# Side-chain swaps in a minibinder against an Emticicia response regulator

The target was a response regulator from Emticicia, possibly a single domain of it.

Target sequence: MMNNLEKNEQKRCVLLVDDDKIINFMHQKLIKNCELPYPVEVVMSGQEALDYLTGKGAFEGIENRMLPGLVLLDINMPVMDGWAFLENYCTIDEKLRKGVFIVMLTSSIDPADKRRAEQNKDVRLYVNKPLTKGNLLKIIESYSQYLSNQISV

Starting binder: DEEDEDESEYFIEMIERQAEQFSELLIEVFEDIREEYGEEKAEQVRKRILQYFNERVEAILEMAEQQ

The predicted pose of the binder on its target:
């Protein structure tokens, strides 16, 4: 018997946002090896991520585009980095942001970067990359709790 | 003194934690990628993992020098 969330919600993907093709490939493999029930979509920049969320640019007119639920957002990307993405993200239609759980991925150990992430209302988690299986499972647990709270409230 | 020794131990523990995390990651993905996609792809992944590890250790060492 499926719960109301699973019955009433279109299946959502994990969106990988990183300009590093090798990291994206590795994270896709890691997600697959954990046998997680989420399709994975990949974009290579902050702008592509915005276009994916809004159905614009290269994603315009794509039938059955899967809305993202979990977003793994790299900070250090050329042109539009993860911070610039978040600035633009907060201005898009609220209906498109509903149900999105953003995790920032970082190679930084600077406490100031962690504090900056913690002050952003759209950032749910701030995790070092590359992901390990352990860190990925913790992210998925937090995302699952987030989904459960959306139904219970 | 003991305060200086405690700070050195702190940075050593940070590096050890990084080594453990990156070793675990290599164990988790490298052989599966080698078997499924071949040696060349697996080496690309291994090199990138090591690059992240080295960059992280360098950052930790820079923090230790700034104390």
């Amino acid at each position: 018997m499926m719960n109301n969330l699973e019955k009433n919600e279109q299946k959502r993907c994990v969106l990988l946002v990183d300009d590093d093709k090798i990291i994206n490939f590795m994270h896709q493999k890691l997600i697959k090896n954990c046998e997680l029930p989420y399709p994975v979509e990949v974009v290579m920049s902050g702008q592509e991520a915005l276009d994916y969320l809004t159905g614009k640019g290269a994603f315009e007119g794509i039938e059955n585009r899967m809305l993202p639920g979990l977003v793994l957002l790299d900070i250090n990307m050329p042109v539009m980095d993860g911070w610039a993405f978040l600035e633009n993200y907060c201005t898009i239609d609220e209906k498109l942001r509903k149900g999105v759980f953003i995790v920032m991925l970082t190679s930084s150990i600077d406490p100031a970067d962690k504090r900056r992430a913690e002050q952003n209302k759209d950032v749910r988690l701030y995790v070092n990359k590359p992901l390990t299986k352990g860190n990925l499972l913790k992210i998925i647990e937090s995302y699952s709790q987030y989904l459960s709270n959306q139904i219970s409230v | 003194d003991e305060e200086d020794e405690d700070e050195s131990e702190y940075f050593i523990e940070m590096i050890e934690r990084q080594a453990e995390q990156f070793s675990e990651l290599l164990i988790e993905v490298f052989e599966d990628i080698r078997e499924e996609y071949g040696e060349e792809k697996a080496e690309q992944v291994r090199k990138r993992i090591l690059q992240y590890f080295n960059e992280r250790v360098e950052a930790i060492l820079e923090m230790a020098e700034q104390q």

All structures and binding effects described here were predicted by computation, not measured in a laboratory.

## 1. Position 37

The variant with Y to I at position 37, in the binder's first helix, was predicted to bind worse than the parent sequence. Y37 had rested against target F25. Branched isoleucine may have fitted poorly there, but no reliable pose emerged to show why.

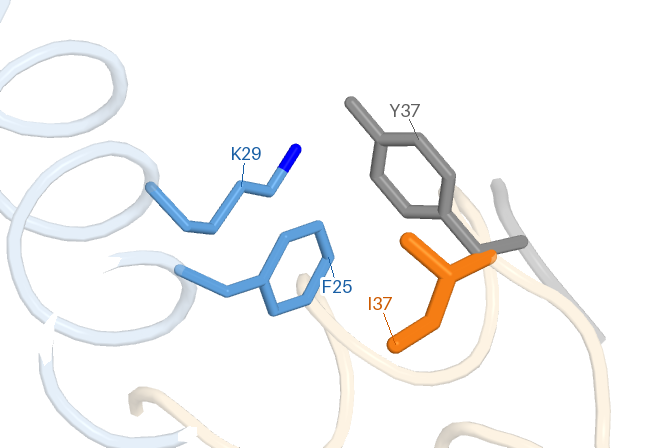
Y to I at position 37, overlaid on the earlier pose near target F25 and K29, with the old side chain gray, the new one orange and target residues blue. Each close-up shows one of several predicted models, with close polar atoms joined by dashes; only those that persist from model to model count as bonds in the text.

## 2. Positions 41 and 48

Swapping K to E at position 41 and R to K at position 48, in the second helix, seemed not to matter for predicted binding. E41 largely lost contact with target F25. K48 preserved the salt bridge to target D20 and the packing against I22 and I23, and also reached M26. The effects may have cancelled, and neither swap was kept.

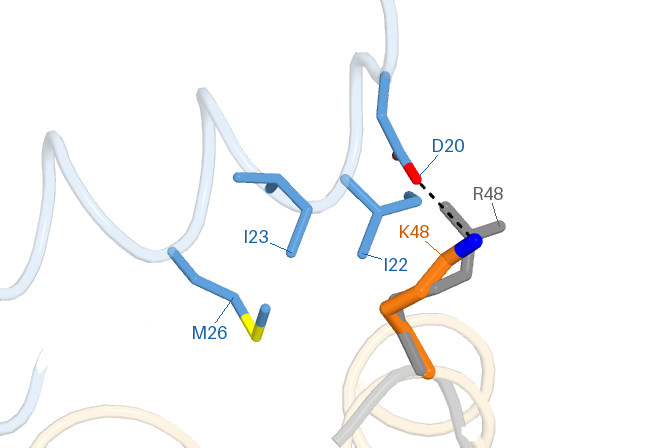
R to K at position 48, with target D20, I22, I23 and M26.

## 3. Position 52

With Y to M at position 52, in the second helix, the predicted advantage went to the variant. Methionine still lay against target I23, K129 and P130, although it gave up tyrosine's contact with S107 and hydrogen bond to K129. A flexible, nonpolar chain may have fitted this patch better than a rigid ring. This variant became the parent sequence.

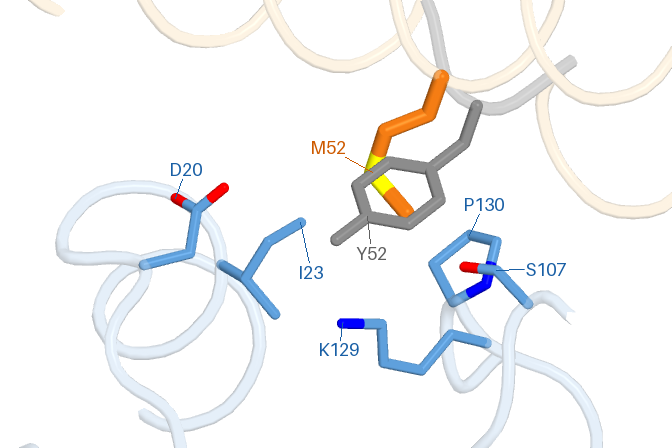
Y to M at position 52, with target D20, I23, S107, K129 and P130.

## 4. Positions 33 and 37

With I to T at position 33 and Y to F at position 37, modelled binding appeared enhanced. Both first-helix residues stayed against target F25, while T33 lost isoleucine's contact with target K29. The contacts did not explain the gain, and neither swap could be credited alone. Both were carried forward.

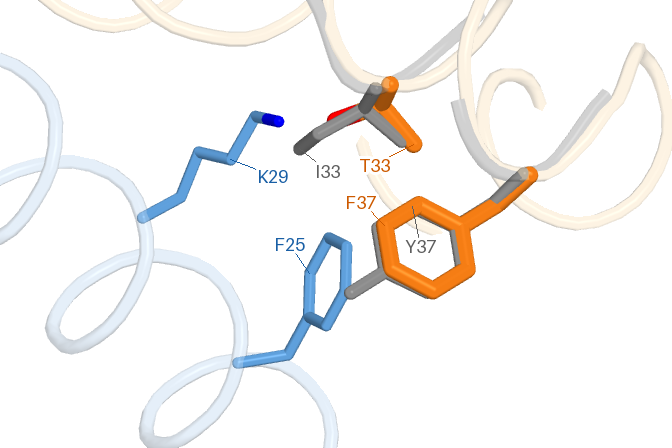
I to T at position 33 and Y to F at position 37, with target F25 and K29.

## 5. Position 28

The variant with E to L at position 28, in the first helix, looked like a far worse binder in the predictions. Leucine kept the contact with target L30 and a backbone hydrogen bond to N33, and added packing against K133. It could not make glutamate's side-chain hydrogen bond to target N33, which suggested that polarity mattered here.

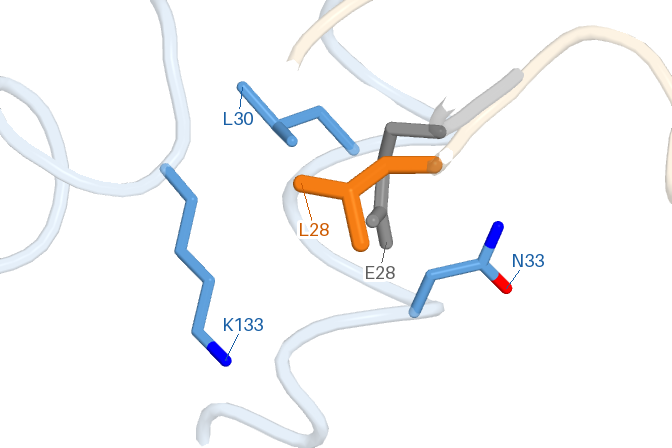
E to L at position 28, with target L30, N33 and K133.

## 6. Position 21

Swapping Q to K at position 21, in the first helix, seemed to make no difference to predicted binding. Glutamine had only grazed target T132, whereas lysine lay against P130 and T132 and hydrogen-bonded to the backbone of N128. The extra contacts brought no evident benefit, and the swap was dropped.

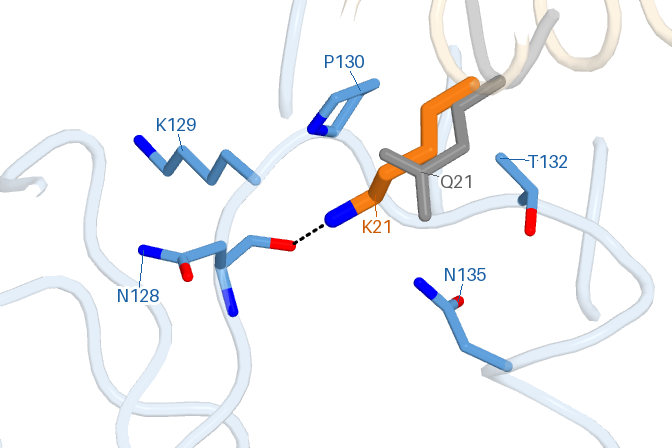
Q to K at position 21, with target N128, K129, P130, T132 and N135.

## 7. Position 22

For F to L at position 22, in the first helix, the predictions strongly favored the parent sequence. F22 had packed against target P130, while leucine found no stable contact. Aromatic rings stack well on proline, and the smaller side chain probably could not replace that interaction.

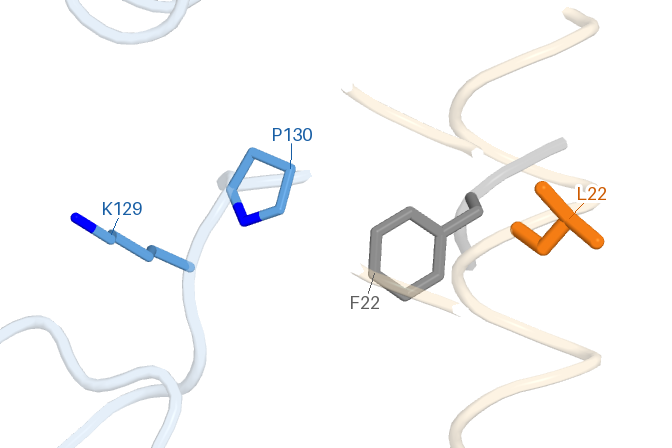
F to L at position 22, with target K129 and P130.

## 8. Positions 24 and 36

With E to L at position 24 and E to D at position 36, both in the first helix, computed binding appeared diminished. Position 24 only brushed target T132 either way. E36 had formed salt bridges with target K29 and K32, but the shorter aspartate reached only K29. That loss was a plausible cause, although the swaps were not separated.

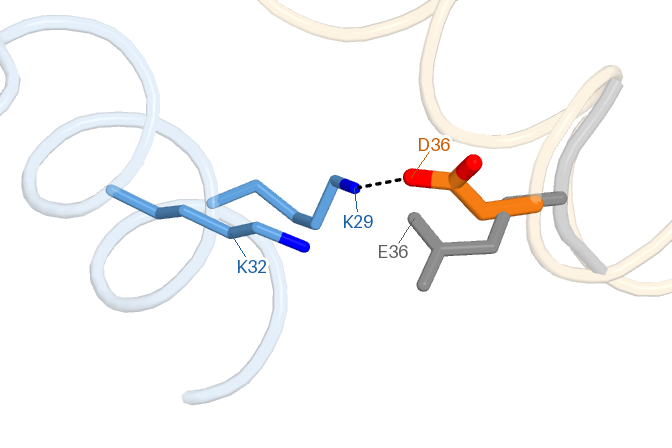
E to D at position 36, with target K29 and K32.

## 9. Position 24

The variant with E to Y at position 24 was predicted to bind much worse than the parent sequence. Glutamate's faint contact with target T132 disappeared, which was too little to explain the drop. The result suggested that replacing E24 might also have contributed in variant 8.

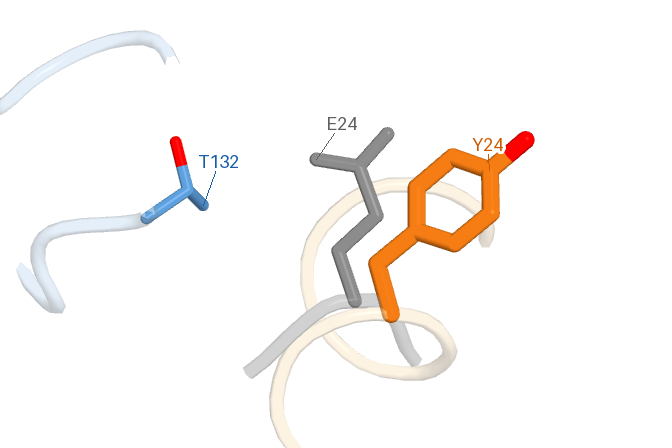
E to Y at position 24, with target T132.

## 10. Positions 48 and 52

Swapping R to A at position 48 and M to D at position 52 seemed to hurt predicted binding severely, and left no trustworthy pose. Alanine could not replace arginine's salt bridge to target D20 or its packing against I22. Aspartate put a charge where methionine had met target I23, K129 and P130. Either change could have been responsible.

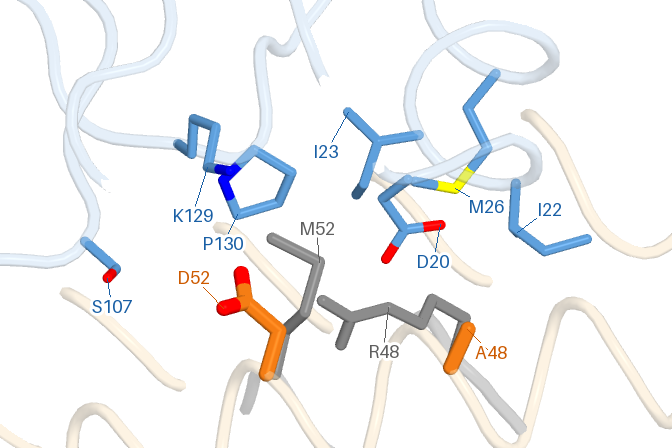
R to A at position 48 and M to D at position 52, with target D20, I22, I23, M26, S107, K129 and P130.

## 11. Position 55

For E to N at position 55, in the second helix, the predicted advantage lay with the parent sequence. Neither residue contacted the target steadily, although binder A59 lost its packing against target I109. Asparagine favors helices less than glutamate does, so the effect may have been indirect.

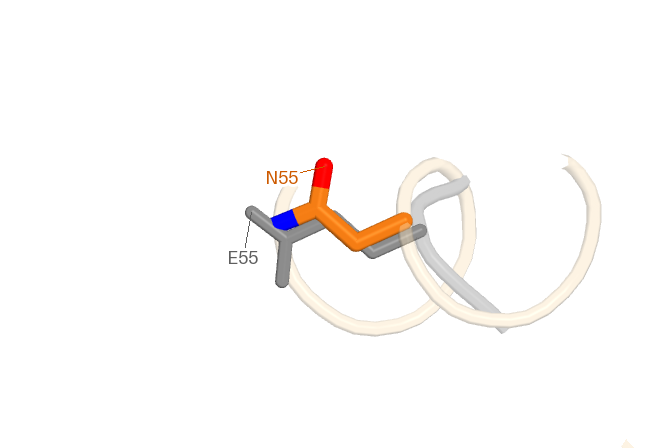
E to N at position 55, with no target residue near enough to draw.

## 12. Position 41

In the presence of K to V at position 41, modelled binding appeared weaker. Lysine had packed against target F25, which short, branched valine scarcely reached, and binder A59 again lost target I109. Because E41 had also slipped from F25 without a net penalty in variant 2, that contact may not have been the whole explanation.

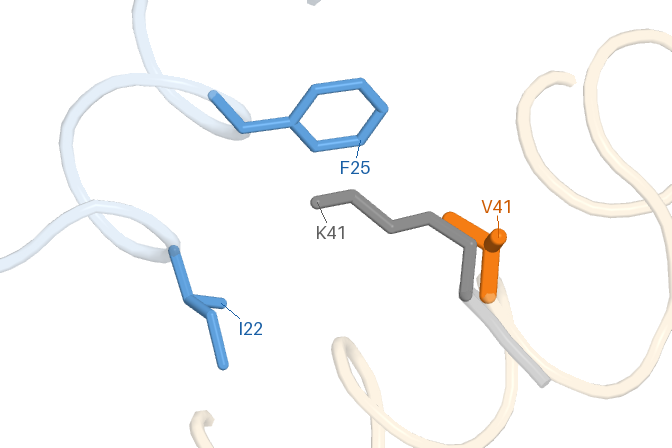
K to V at position 41, with target I22 and F25.

## 13. Positions 22 and 36

The variant with F to Y at position 22 and E to W at position 36 looked like a far poorer binder by prediction. Y22 kept a ring against target P130, but W36 made no lasting contact and forfeited the salt bridges to target K29 and K32. Binder D32 paired with target K29 but lost its hydrogen bond to N33. Removing the acid was the likelier cause, although the added hydroxyl was not ruled out.

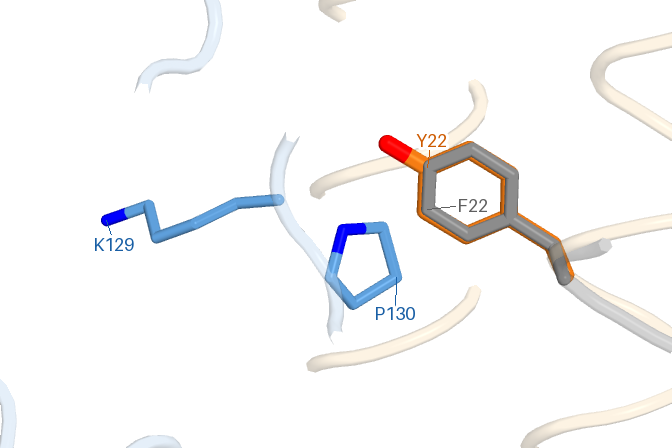
F to Y at position 22, with target K129 and P130.

## 14. Positions 41 and 49

Swapping K to R at position 41 and I to L at position 49, in the second helix, seemed to harm predicted binding. R41 still lay against target F25, and L49 kept target M26 while adding P130. The contacts did not account for the decline from this conservative pair.

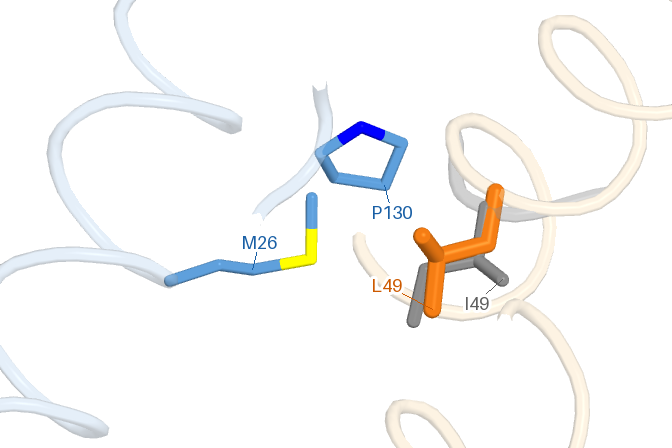
I to L at position 49, with target M26 and P130.

## 15. Position 56

For R to M at position 56, in the second helix, the prediction was a tie with the parent sequence. Arginine's hydrogen bond to the backbone of target K129 gave way to packing against S107, and several other contacts shifted. The bond thus seemed replaceable, but the swap was not kept.

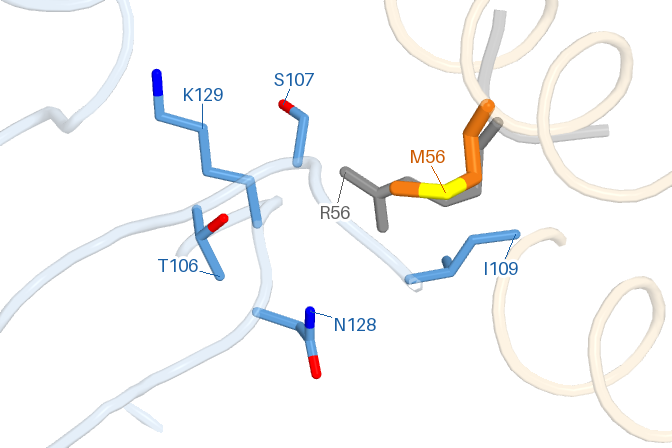
R to M at position 56, with target T106, S107, I109, N128 and K129.

## 16. Positions 41 and 52

With K to F at position 41 and M to Y at position 52, computed binding appeared reduced. F41 added target I22 to the F25 contact, and Y52 kept methionine's packing while hydrogen-bonding to target D20 and K129. The decline despite these additions agreed with the preference for methionine in variant 3, although F41 may have contributed.

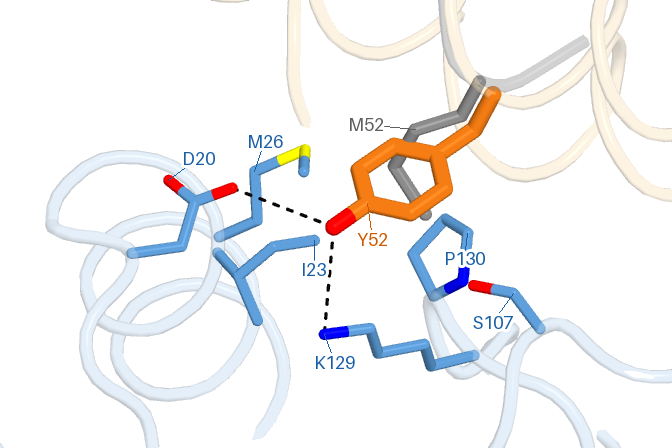
M to Y at position 52, with target D20, I23, M26, S107, K129 and P130.

## 17. Position 29

The variant with V to L at position 29, in the first helix, was predicted to bind better than the parent sequence. Valine had touched target K29, whereas leucine reached target M26, and binder D32 gained a salt bridge to target K29. The longer side chain probably filled the hydrophobic surface more fully. The swap was carried forward.

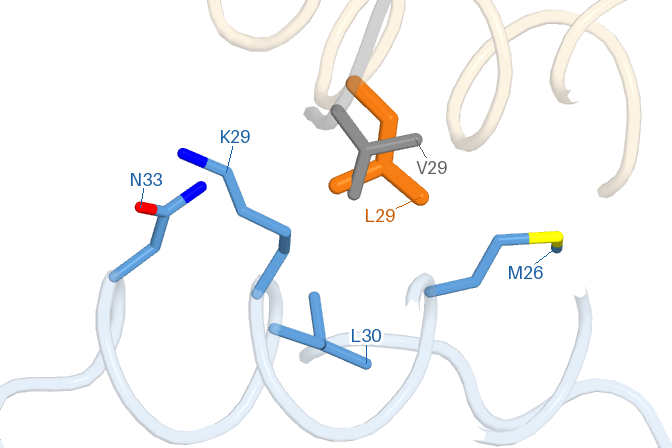
V to L at position 29, with target M26, K29, L30 and N33.

## 18. Positions 37 and 48

Swapping F to D at position 37 and R to K at position 48 seemed to help predicted binding. D37 stayed against target F25 and added a salt bridge to target K29. K48 kept target D20, I22 and I23 and added M26. Lysine had brought no net gain in variant 2, hinting that the new salt bridge mattered, but neither swap was tested alone. Both were kept.

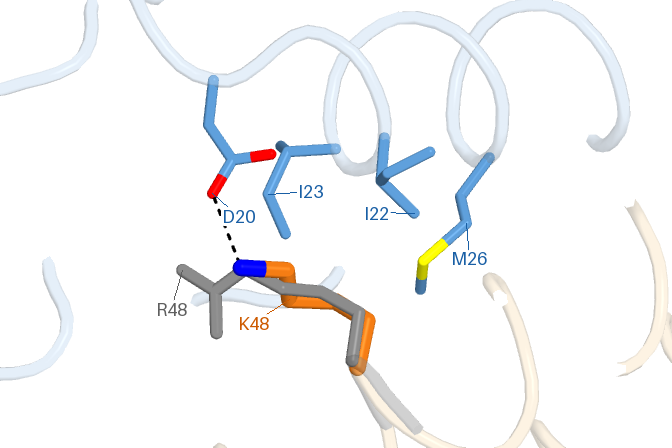
R to K at position 48, with target D20, I22, I23 and M26.

## 19. Position 59

For A to Q at position 59, in the second helix, the predictions favored neither the variant nor the parent sequence. Glutamine retained the packing against target I109 and hydrogen-bonded to the backbone of S107 and I109. These bonds may only have replaced bonds to water, and alanine was retained.

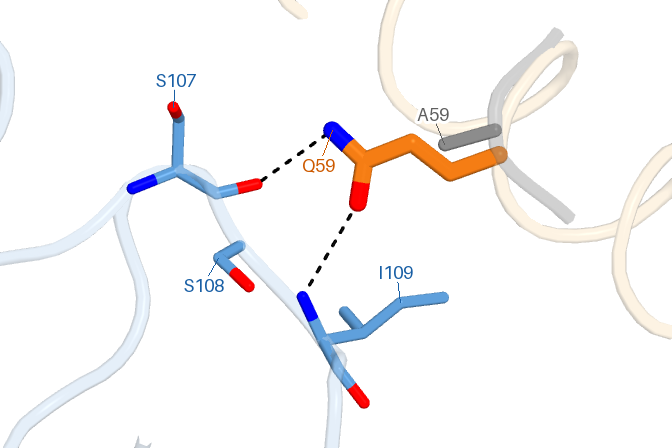
A to Q at position 59, with target S107, S108 and I109.

## The final design and the target's preferences

Variant 18 was the best design, with a confidently modelled interface and far better predicted binding than the start. Its net swaps were V to L at position 29, I to T at position 33, Y to D at position 37, R to K at position 48 and Y to M at position 52.

Final binder: DEEDEDESEYFIEMIERQAEQFSELLIELFEDTREEDGEEKAEQVRKKILQMFNERVEAILEMAEQQ

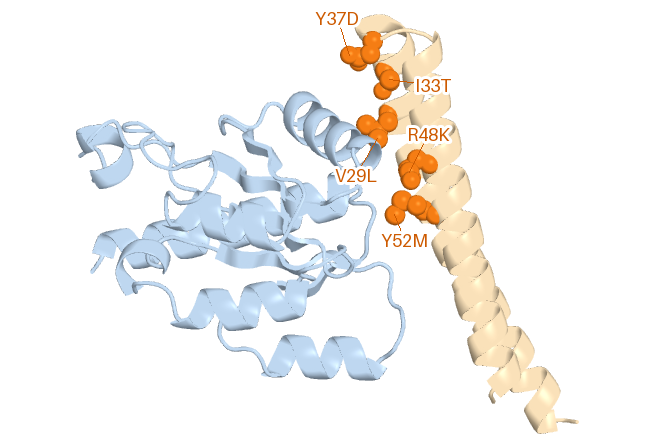
The final complex, with the target pale blue, the binder pale orange and side chains that differ from the start as orange spheres.

The predictions favored a nonpolar center, with an aromatic ring at binder position 22 against target P130, leucine at 29 against target M26 and L30, and methionine at 52 against target I23, K129 and P130. Binder L25, V45 and I49 extended this surface, T33 and K41 lay against target F25, and A59, I60 and M63 covered target I109.

Around that center, the favored designs matched the target's charges. Binder E36 paired with target K29 and K32, binder D37 with target K29, and a long basic residue at binder position 48 with target D20. Polar side chains at binder positions 28 and 32 suited target N33.

The predictions argued against shrinking binder F22, putting isoleucine at 37 or valine at 41, and removing the base at 48 while placing an acid at 52. They also disfavored replacing the binder's glutamates at 24, 28, 36 and 55, even where these hardly met the target, although position 36 was changed only alongside other swaps. New hydrogen bonds from binder positions 21 and 59 brought no predicted gain.